The target was a bacterial DNA ligase D 3'-phosphoesterase domain-containing protein.

Target sequence: MAELSVNSKFSRKHYTVSLHESKGKSHYDLFLENGDVLNAWRISAPPETGCVTVEKICDHRKKYLEYEGEISEGRGKVTIHSQGHYRLFESLLTLEDGKSSGIYLFKKNLLIDPRKSTKKLEDYSDKF

Starting minibinder: QSIREMIRAAREAIAALKELAANPKYPASVRRLVRRHLRSMRRSLRRLRAMLAEEEAEEGGGQ

Backbone model:
């Protein structure tokens, strides 16, 4: 019971950052594995950029964790920017493996690496 | 173990936030924002440490 409780709270679950491109436009999505679904957010840039906006979107099916390929009947495509494991406690998000690995503050409408430039924090300071 | 990894991550985040809060190159509004995050992360660290202490007490009590 104690082992299961600890593991269930902080077990390493999978994450994927996907790049969606369609009609000359692109965006990134962050997927965090959670049981039978992926909790999902649209993010303005890859997490390693240091300060990005996030917007919660509908949960996704787990097949999107590793999906690369065409979508919308060939009018768009998805590629994996980065993937690995994550842990999340309150606003503290850790991403392991890949080029997005790091320690992040994941709160409200922002995903922030506090060890990087705060230039973008100035752009969002009033939204905290 | 996983709790210890999160404690380490929280400590690293706190150190980085302290440096940002103390850096006069940044506007006061940014430094105030950073201090709010710093307070929140310190609370998270306290809760993580409490969780670790509970886990270790349960392990020791099981022996």
């Amino acid at each position: 019971m104690a082992e299961l409780s600890v593991n269930s709270k902080f077990s390493r679950k999978h994450y994927t950052v996907s790049l969606h491109e369609s009609k000359g436009k692109s965006h990134y999505d962050l997927f965090l594995e959670n049981g039978d679904v992926l909790n999902a957010w649209r993010i303005s840039a890859p997490p390693e950029t240091g300060c990005v906006t996030v917007e919660k979107i509908c949960d996704h099916r787990k097949k999107y964790l590793e999906y690369e390929g065409e979508i919308s009947e060939g009018r768009g495509k998805v590629t994996i920017h980065s993937q690995g494991h994550y842990r999340l406690f309150e606003s503290l998000l850790t991403l392991e493996d890949g080029k997005s690995s790091g320690i992040y503050l994941f709160k409200k409408n922002l995903l922030i690496d506090p060890r990087k430039s705060t230039k973008k924090l100035e752009d969002y300071s009033d939204k905290f | 173990q996983s709790i210890r990894e999160m404690i380490r991550a929280a400590r690293e985040a706190i150190a980085a936030l302290k440096e940002l809060a103390a850096n006069p190159k940044y506007p006061a509004s940014v430094r105030r924002l950073v201090r709010r995050h710093l307070r929140s992360m310190r609370r998270s660290l306290r809760r993580l440490r409490a969780m670790l202490a509970e886990e270790e007490a349960e392990e020791g009590g099981g022996q």

All structures and binding changes described here were predicted by computation, and none was observed in an experiment.

The first variant combined E12Y, L33E and L48W. In the binder's first helix, E12 had touched target I103 and formed a salt bridge with R115. In its second, L33 had rested on target F128, and L48 on F10 and F89. The variant was predicted to bind far more weakly and was dropped. It had no reliable pose, so the lost salt bridge, the charge beside an aromatic ring and the bulky tryptophan were all suspects.

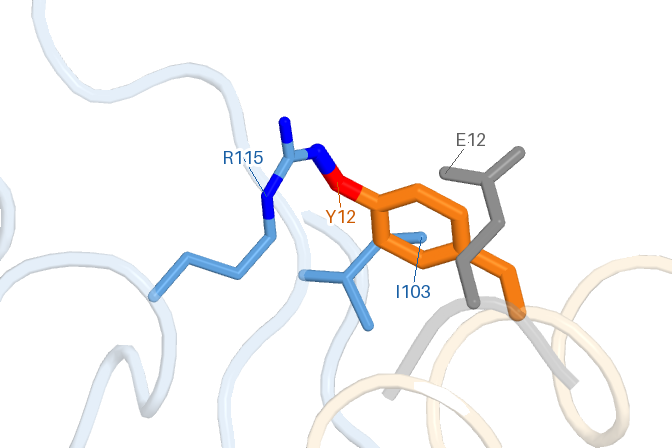
E12Y beside target I103 and R115, with the old side chain gray, the new one orange and target residues blue. In every panel, a dashed line is a polar contact in that particular model; the text goes by what most predictions agree on, which may be fewer bonds.

Next came M6R, A13M and L48A. Binder M6, in the first helix, had nestled among target F10, R87, L88, F89 and L92, while A13 had grazed I103 and P114, and L48 had leaned on F10 and F89. The modelled interaction got much weaker, and no dependable pose emerged. Arginine plausibly suited a greasy patch bordered by another arginine poorly, although no change was isolated.

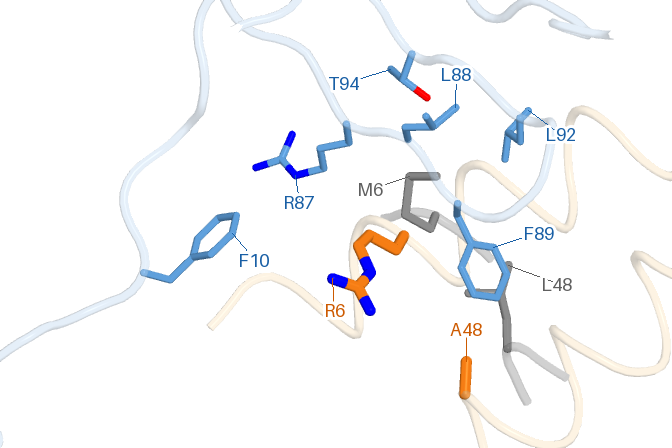
M6R and L48A with target F10, R87, F89 and L92.

L17F, R36Q and R47K followed. First-helix L17 had contacted target L105 and P114. On the second helix, R36 had brushed target F128, and R47 had lain against F89 while pairing with E90. This set was expected to reduce affinity sharply. The complex could not be modelled with confidence, which left the cause open.

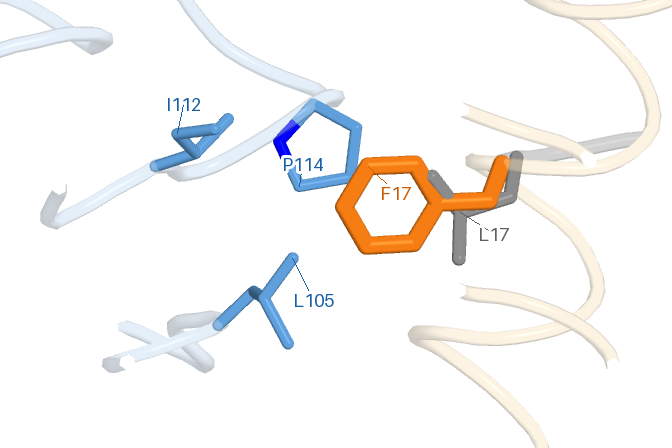
L17F near target L105, I112 and P114.

S2P altered the start of the first helix, where serine had touched target F10. The modelled interaction got stronger, and this variant became the incumbent, the best design so far. Proline kept that contact and also reached target R87. A helix's first turn accommodates proline well, so the ring probably added packing at little structural cost.

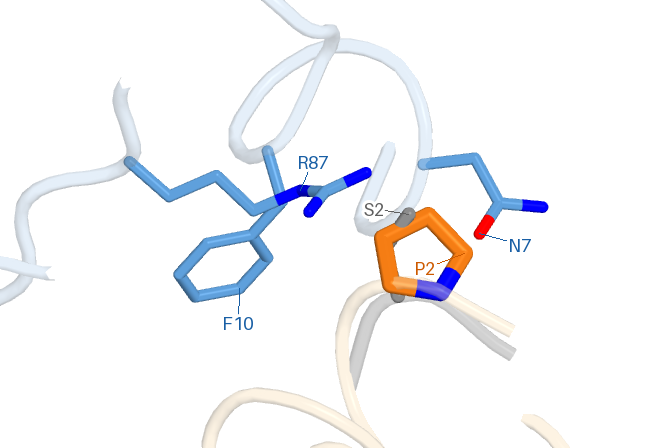
S2P with target N7, F10 and R87.

L20D replaced a leucine late in the first helix that had packed against target T118 and L121. It was predicted to bind more weakly than the incumbent and was discarded. Aspartate still met T118 and hydrogen-bonded to it, but lost L121. The new bond apparently did not repay the loss of nonpolar surface and the cost of partly burying a charge.

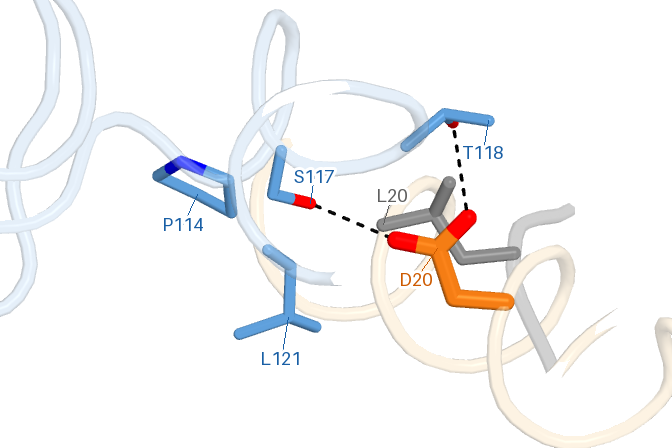
L20D beside target T118 and L121.

V30I, M41I, R47H and E54I all fell in the second helix. V30 had touched target L121, M41 had touched L92, and R47 had met F89 and formed a salt bridge with E90. E54 had no lasting partner. Predicted affinity fell steeply, and the incumbent stayed. I30 moved to target E122 and S125, I41 switched to L105, and H47 held E90 by a hydrogen bond instead of a salt bridge. Binder A9 also left target L92, so poorer coverage of that leucine may have contributed.

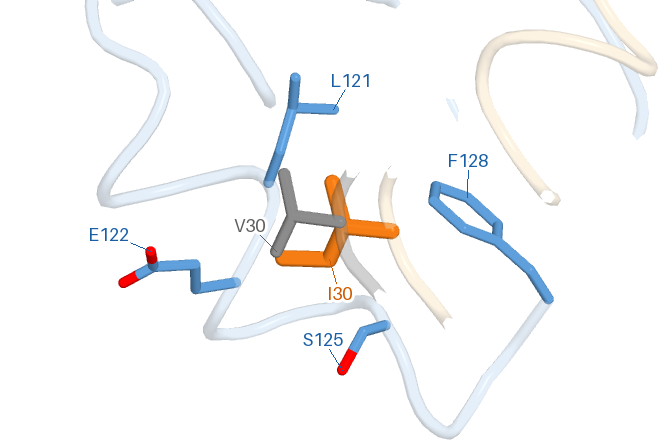
V30I among target L121, E122, S125 and F128.

R32F, L33G and S44T also lay in the second helix. R32 had made no consistent contact, L33 had rested on target S125 and F128, and S44 had touched F89 and hydrogen-bonded to E90. Together they were expected to enhance affinity, and the new incumbent took all three. F32 found no partner, G33 only skimmed F128, and T44 kept serine's contacts. Threonine's methyl group might have fitted better against F89, but the contacts did not explain the gain.

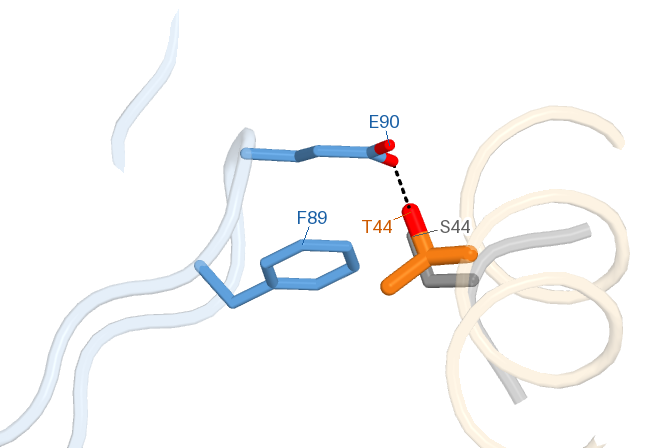
S44T next to target F89 and E90.

The next variant carried P2V and A16Y in the first helix and V30I and E55M in the second. P2 had contacted target F10, A16 had faced P114 and R115, V30 had met L121 and E122, and E55 had touched V6. The modelled interaction got far weaker, so none was kept. The binder had shifted, putting V2 on target L105, I112 and P114, Y16 on F89 and I30 on V6. Tyrosine may have been too large for alanine's place, though any of the changes could have contributed.

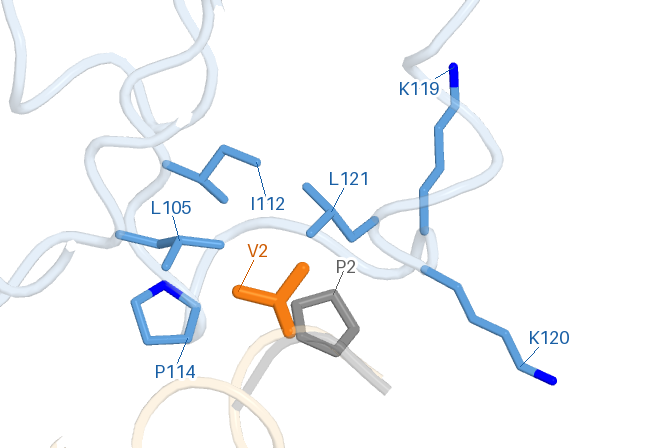
P2V near target L105, I112 and P114, with the old binder superimposed on the new pose.

Q1Y, E5T, A10I and E12Q covered the binder's N-terminus and first helix. Q1 and A10 had lightly touched target N7 and L92, respectively. E5 had formed a salt bridge with target R87 near the like-charged E96, and E12 had lain on I103. The variant was predicted to bind much more weakly and gave no trustworthy pose. Removing acidic groups from a helix facing target arginines was one possible cause.

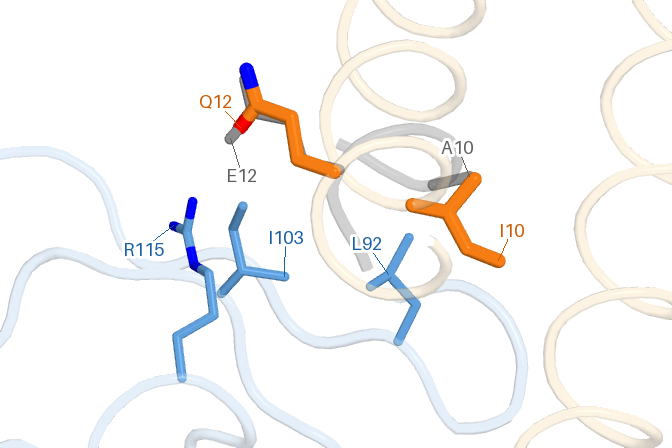
E12Q and A10I with target L92, I103 and R115.

A9I enlarged a first-helix alanine that had sat against target L92 and I103. This was expected to reduce affinity and was not adopted. Isoleucine retained those neighbours and added target T94, but binder M6 lost L88 and F89. The branched side chain probably wedged the helix outward, gaining local contact at the expense of a better anchor.

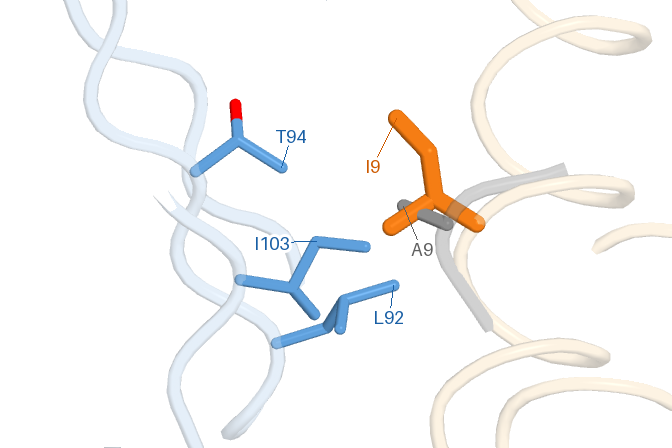
A9I against target L92, T94 and I103.

L48I swapped isomers in the second helix, where leucine had packed on target F10 and F89. Predicted binding was essentially unchanged, and the incumbent kept leucine. Isoleucine reached both rings, although binder M6 slipped off target L88. A similarly sized aliphatic side chain seemed to serve equally well.

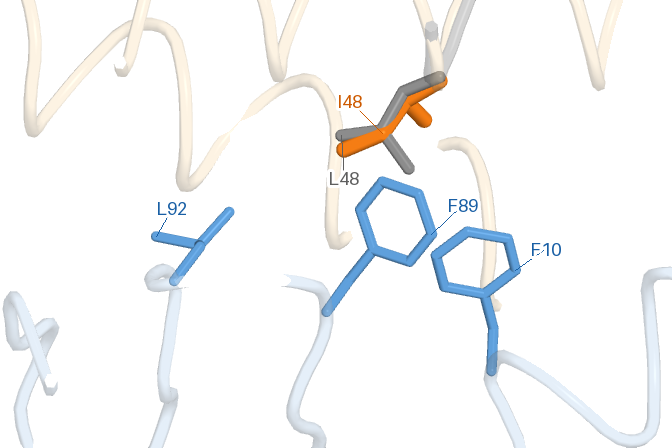
L48I with target F10, F89 and L92.

A13V changed the first-helix alanine that had only brushed target I103 and P114. The modelled interaction stayed about as strong, so the incumbent stood. Valine grazed those residues and L92, while binder H37 picked up target K107. There appeared to be room for valine, but little close packing came of it.

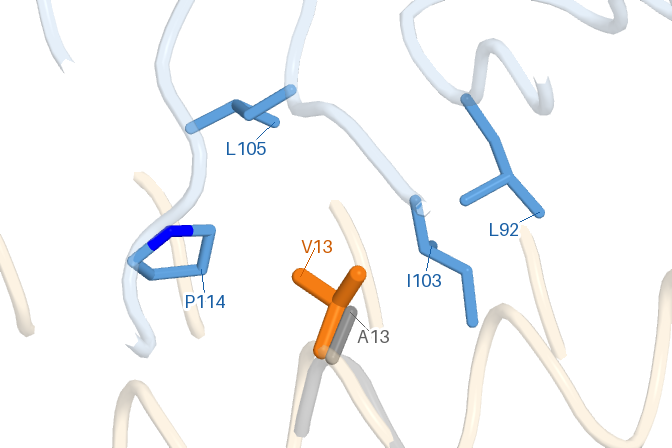
A13V near target L92, I103, L105 and P114.

L17F was then combined with G33Y and M51H. L17 had met target L105 and P114. In the second helix, G33 had skimmed target F128, and M51 had covered F10 and F89. The variant was predicted to bind more weakly and was set aside. F17 and H51 kept the old partners, and Y33 packed against target I112 and F128. However, binder M6 lost target F10, A9 lost L92, and H37 traded F128 for K107. The more polar histidine may have suited the aromatic patch less well, or F17 may have nudged the first helix.

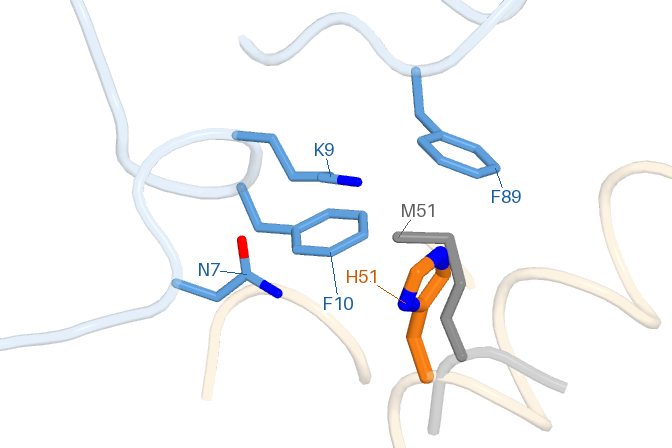
M51H beside target F10 and F89.

Another variant brought together E5Q, A10V and L48A. E5 had paired with target R87, A10 had grazed L92, and L48 had touched F10 and F89. A large loss of affinity was predicted, leaving the incumbent in place. Q5 exchanged the salt bridge for a hydrogen bond, V10 pressed on target L92 as binder A9 left it, and A48 no longer reached F10. Both variants containing L48A had fared badly, which suggested, without proving, that this position needed more bulk.

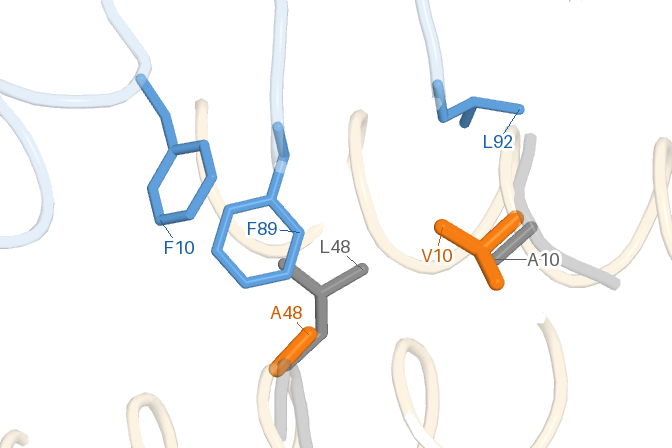
L48A and A10V with target F10, F89 and L92.

A13V and G33Y returned alongside the second-helix changes H37E and E55W. A13 had lightly touched target I103 and P114, and G33 had brushed F128. H37 had rested on target L105 and F128, and E55 on V6. This variant was predicted to bind more tightly and became the incumbent with all four changes. V13 packed against target L105 and P114, Y33 against I112 and F128, and W55 against E3 and N7, while E37 formed a salt bridge with K107. That charge pair was an attractive explanation, since A13V alone had been neutral and G33Y had appeared in a losing variant, but it was never tested separately.

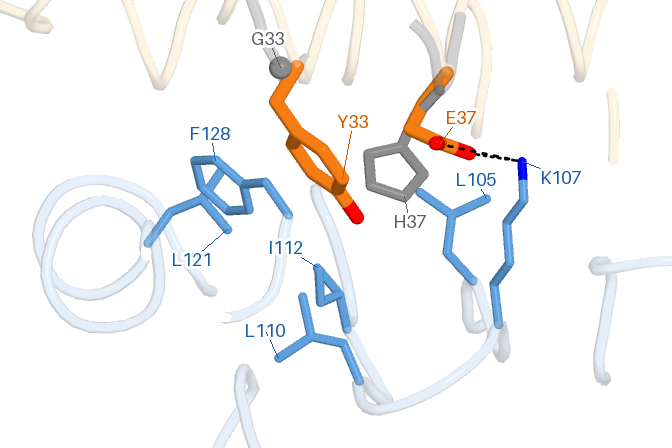
H37E and G33Y with target K107, I112 and F128.

I3E, L20Y, R36Q and M41F came next. In the first helix, I3 had contacted target V6 and F10, and L20 had touched T118. In the second, R36 had grazed target F128, and M41 had met L92. The modelled interaction got much weaker, and the variant was rejected. Binder E3 lost target V6, and Q36 had no stable partner. Y20 added target L121 and F41 added L105, but binder V13 and L17 both lost L105. The larger rings may have displaced existing packing, while glutamate probably suited the nonpolar site poorly.

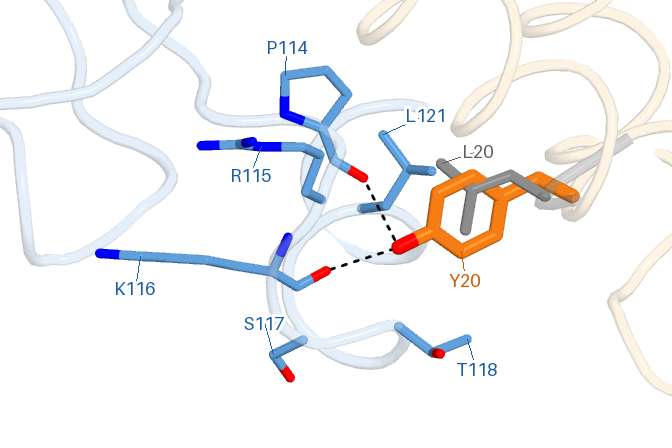
L20Y near target T118 and L121.

P2D, M6D, Y26L and Y33V spanned both helices and their connecting loop. P2 had touched target F10 and R87, and M6 had sat among F10, R87, L88, F89 and L92. Y26, in the loop, had rested on target T118, and Y33 on I112 and F128. These changes were expected to reduce affinity and were not retained. D2 kept only target R87, D6 traded its packing for a salt bridge with R87, and binder I3 came away from V6 and F10. L26 held T118, while V33 lost I112. The added charge pair seemingly could not replace the hydrophobic contacts.

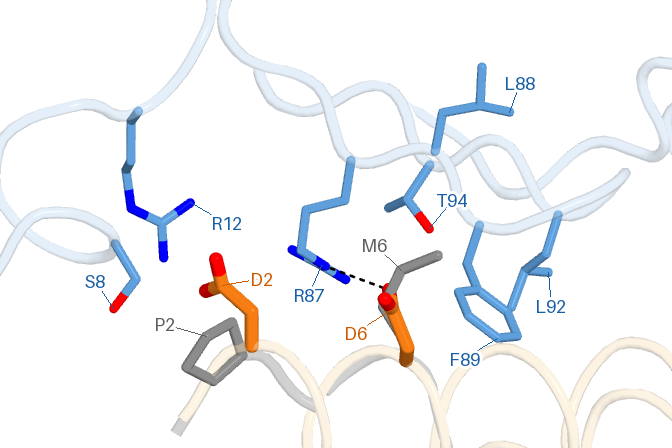
M6D and P2D with target R87, F89 and L92.

Y26F, Y33F, T44S and W55E were tested together. Y26 had contacted target T118, and Y33 had met I112 and F128. T44 had touched target F89 and hydrogen-bonded to E90, and W55 had lain on E3 and N7. Predicted affinity hardly moved, so the incumbent remained. F26 lost its contact, F33 kept both partners, S44 preserved the hydrogen bond, and E55 returned to target V6. Unless opposing effects cancelled, the tyrosine hydroxyls, the threonine methyl and the tryptophan contributed little.

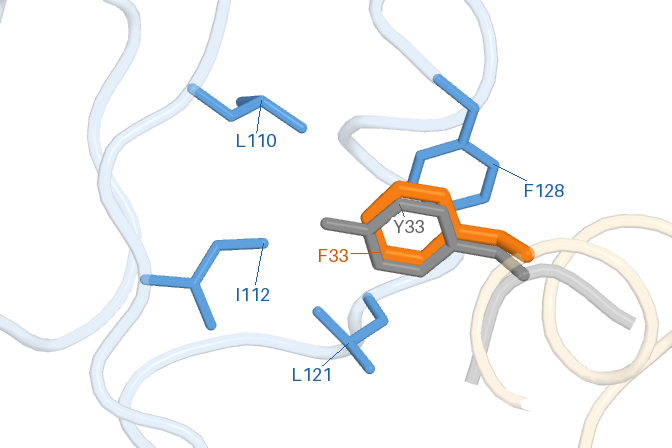
Y33F beside target I112 and F128.

The best design overall therefore carried S2P, A13V, R32F, L33Y (by way of glycine), H37E, S44T and E55W. It had a confidently modelled interface and was predicted to bind far more tightly than the starting minibinder.

Final sequence: QPIREMIRAAREVIAALKELAANPKYPASVRFYVRRELRSMRRTLRRLRAMLAEWEAEEGGGQ

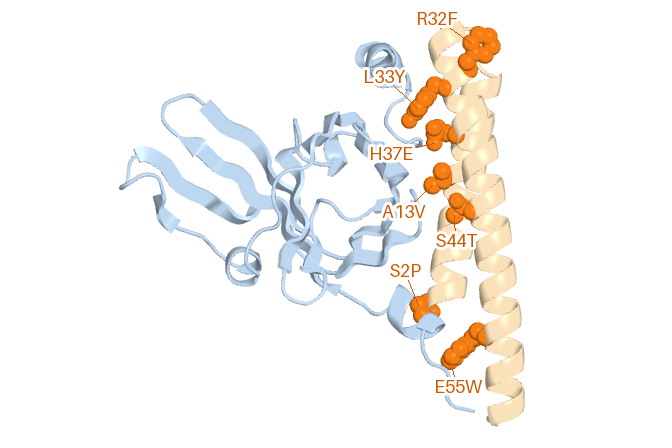
The final complex, with the target pale blue, the binder pale orange and side chains that differ from the start shown as orange spheres.

Overall, the predictions favored covering target F10, F89 and L92 with medium-sized hydrophobic side chains: binder I3, M6, M41, L48 and M51, with isoleucine equally acceptable at 48. Proline was favored at binder position 2 and a small residue at 9. Further along, binder V13, A16, L17, L20 and V30 covered the target surface running from L105 and P114 to L121, and an aromatic ring at 33 reached I112 and F128.

Around this core, the favored design paired binder E5, E12, E37 and R47 with target R87, R115, K107 and E90, respectively, and offered E90 a hydroxyl from position 44. Binder positions 26 and 55 appeared more forgiving.

The clearest predicted penalties came from isoleucine at binder position 9 and aspartate at 20. Charges at 3 or 6, alanine at 48, isoleucine at 30 and bulky rings at 16, 17, 20, 41 or 48 also looked best avoided, although those were only tried alongside other changes.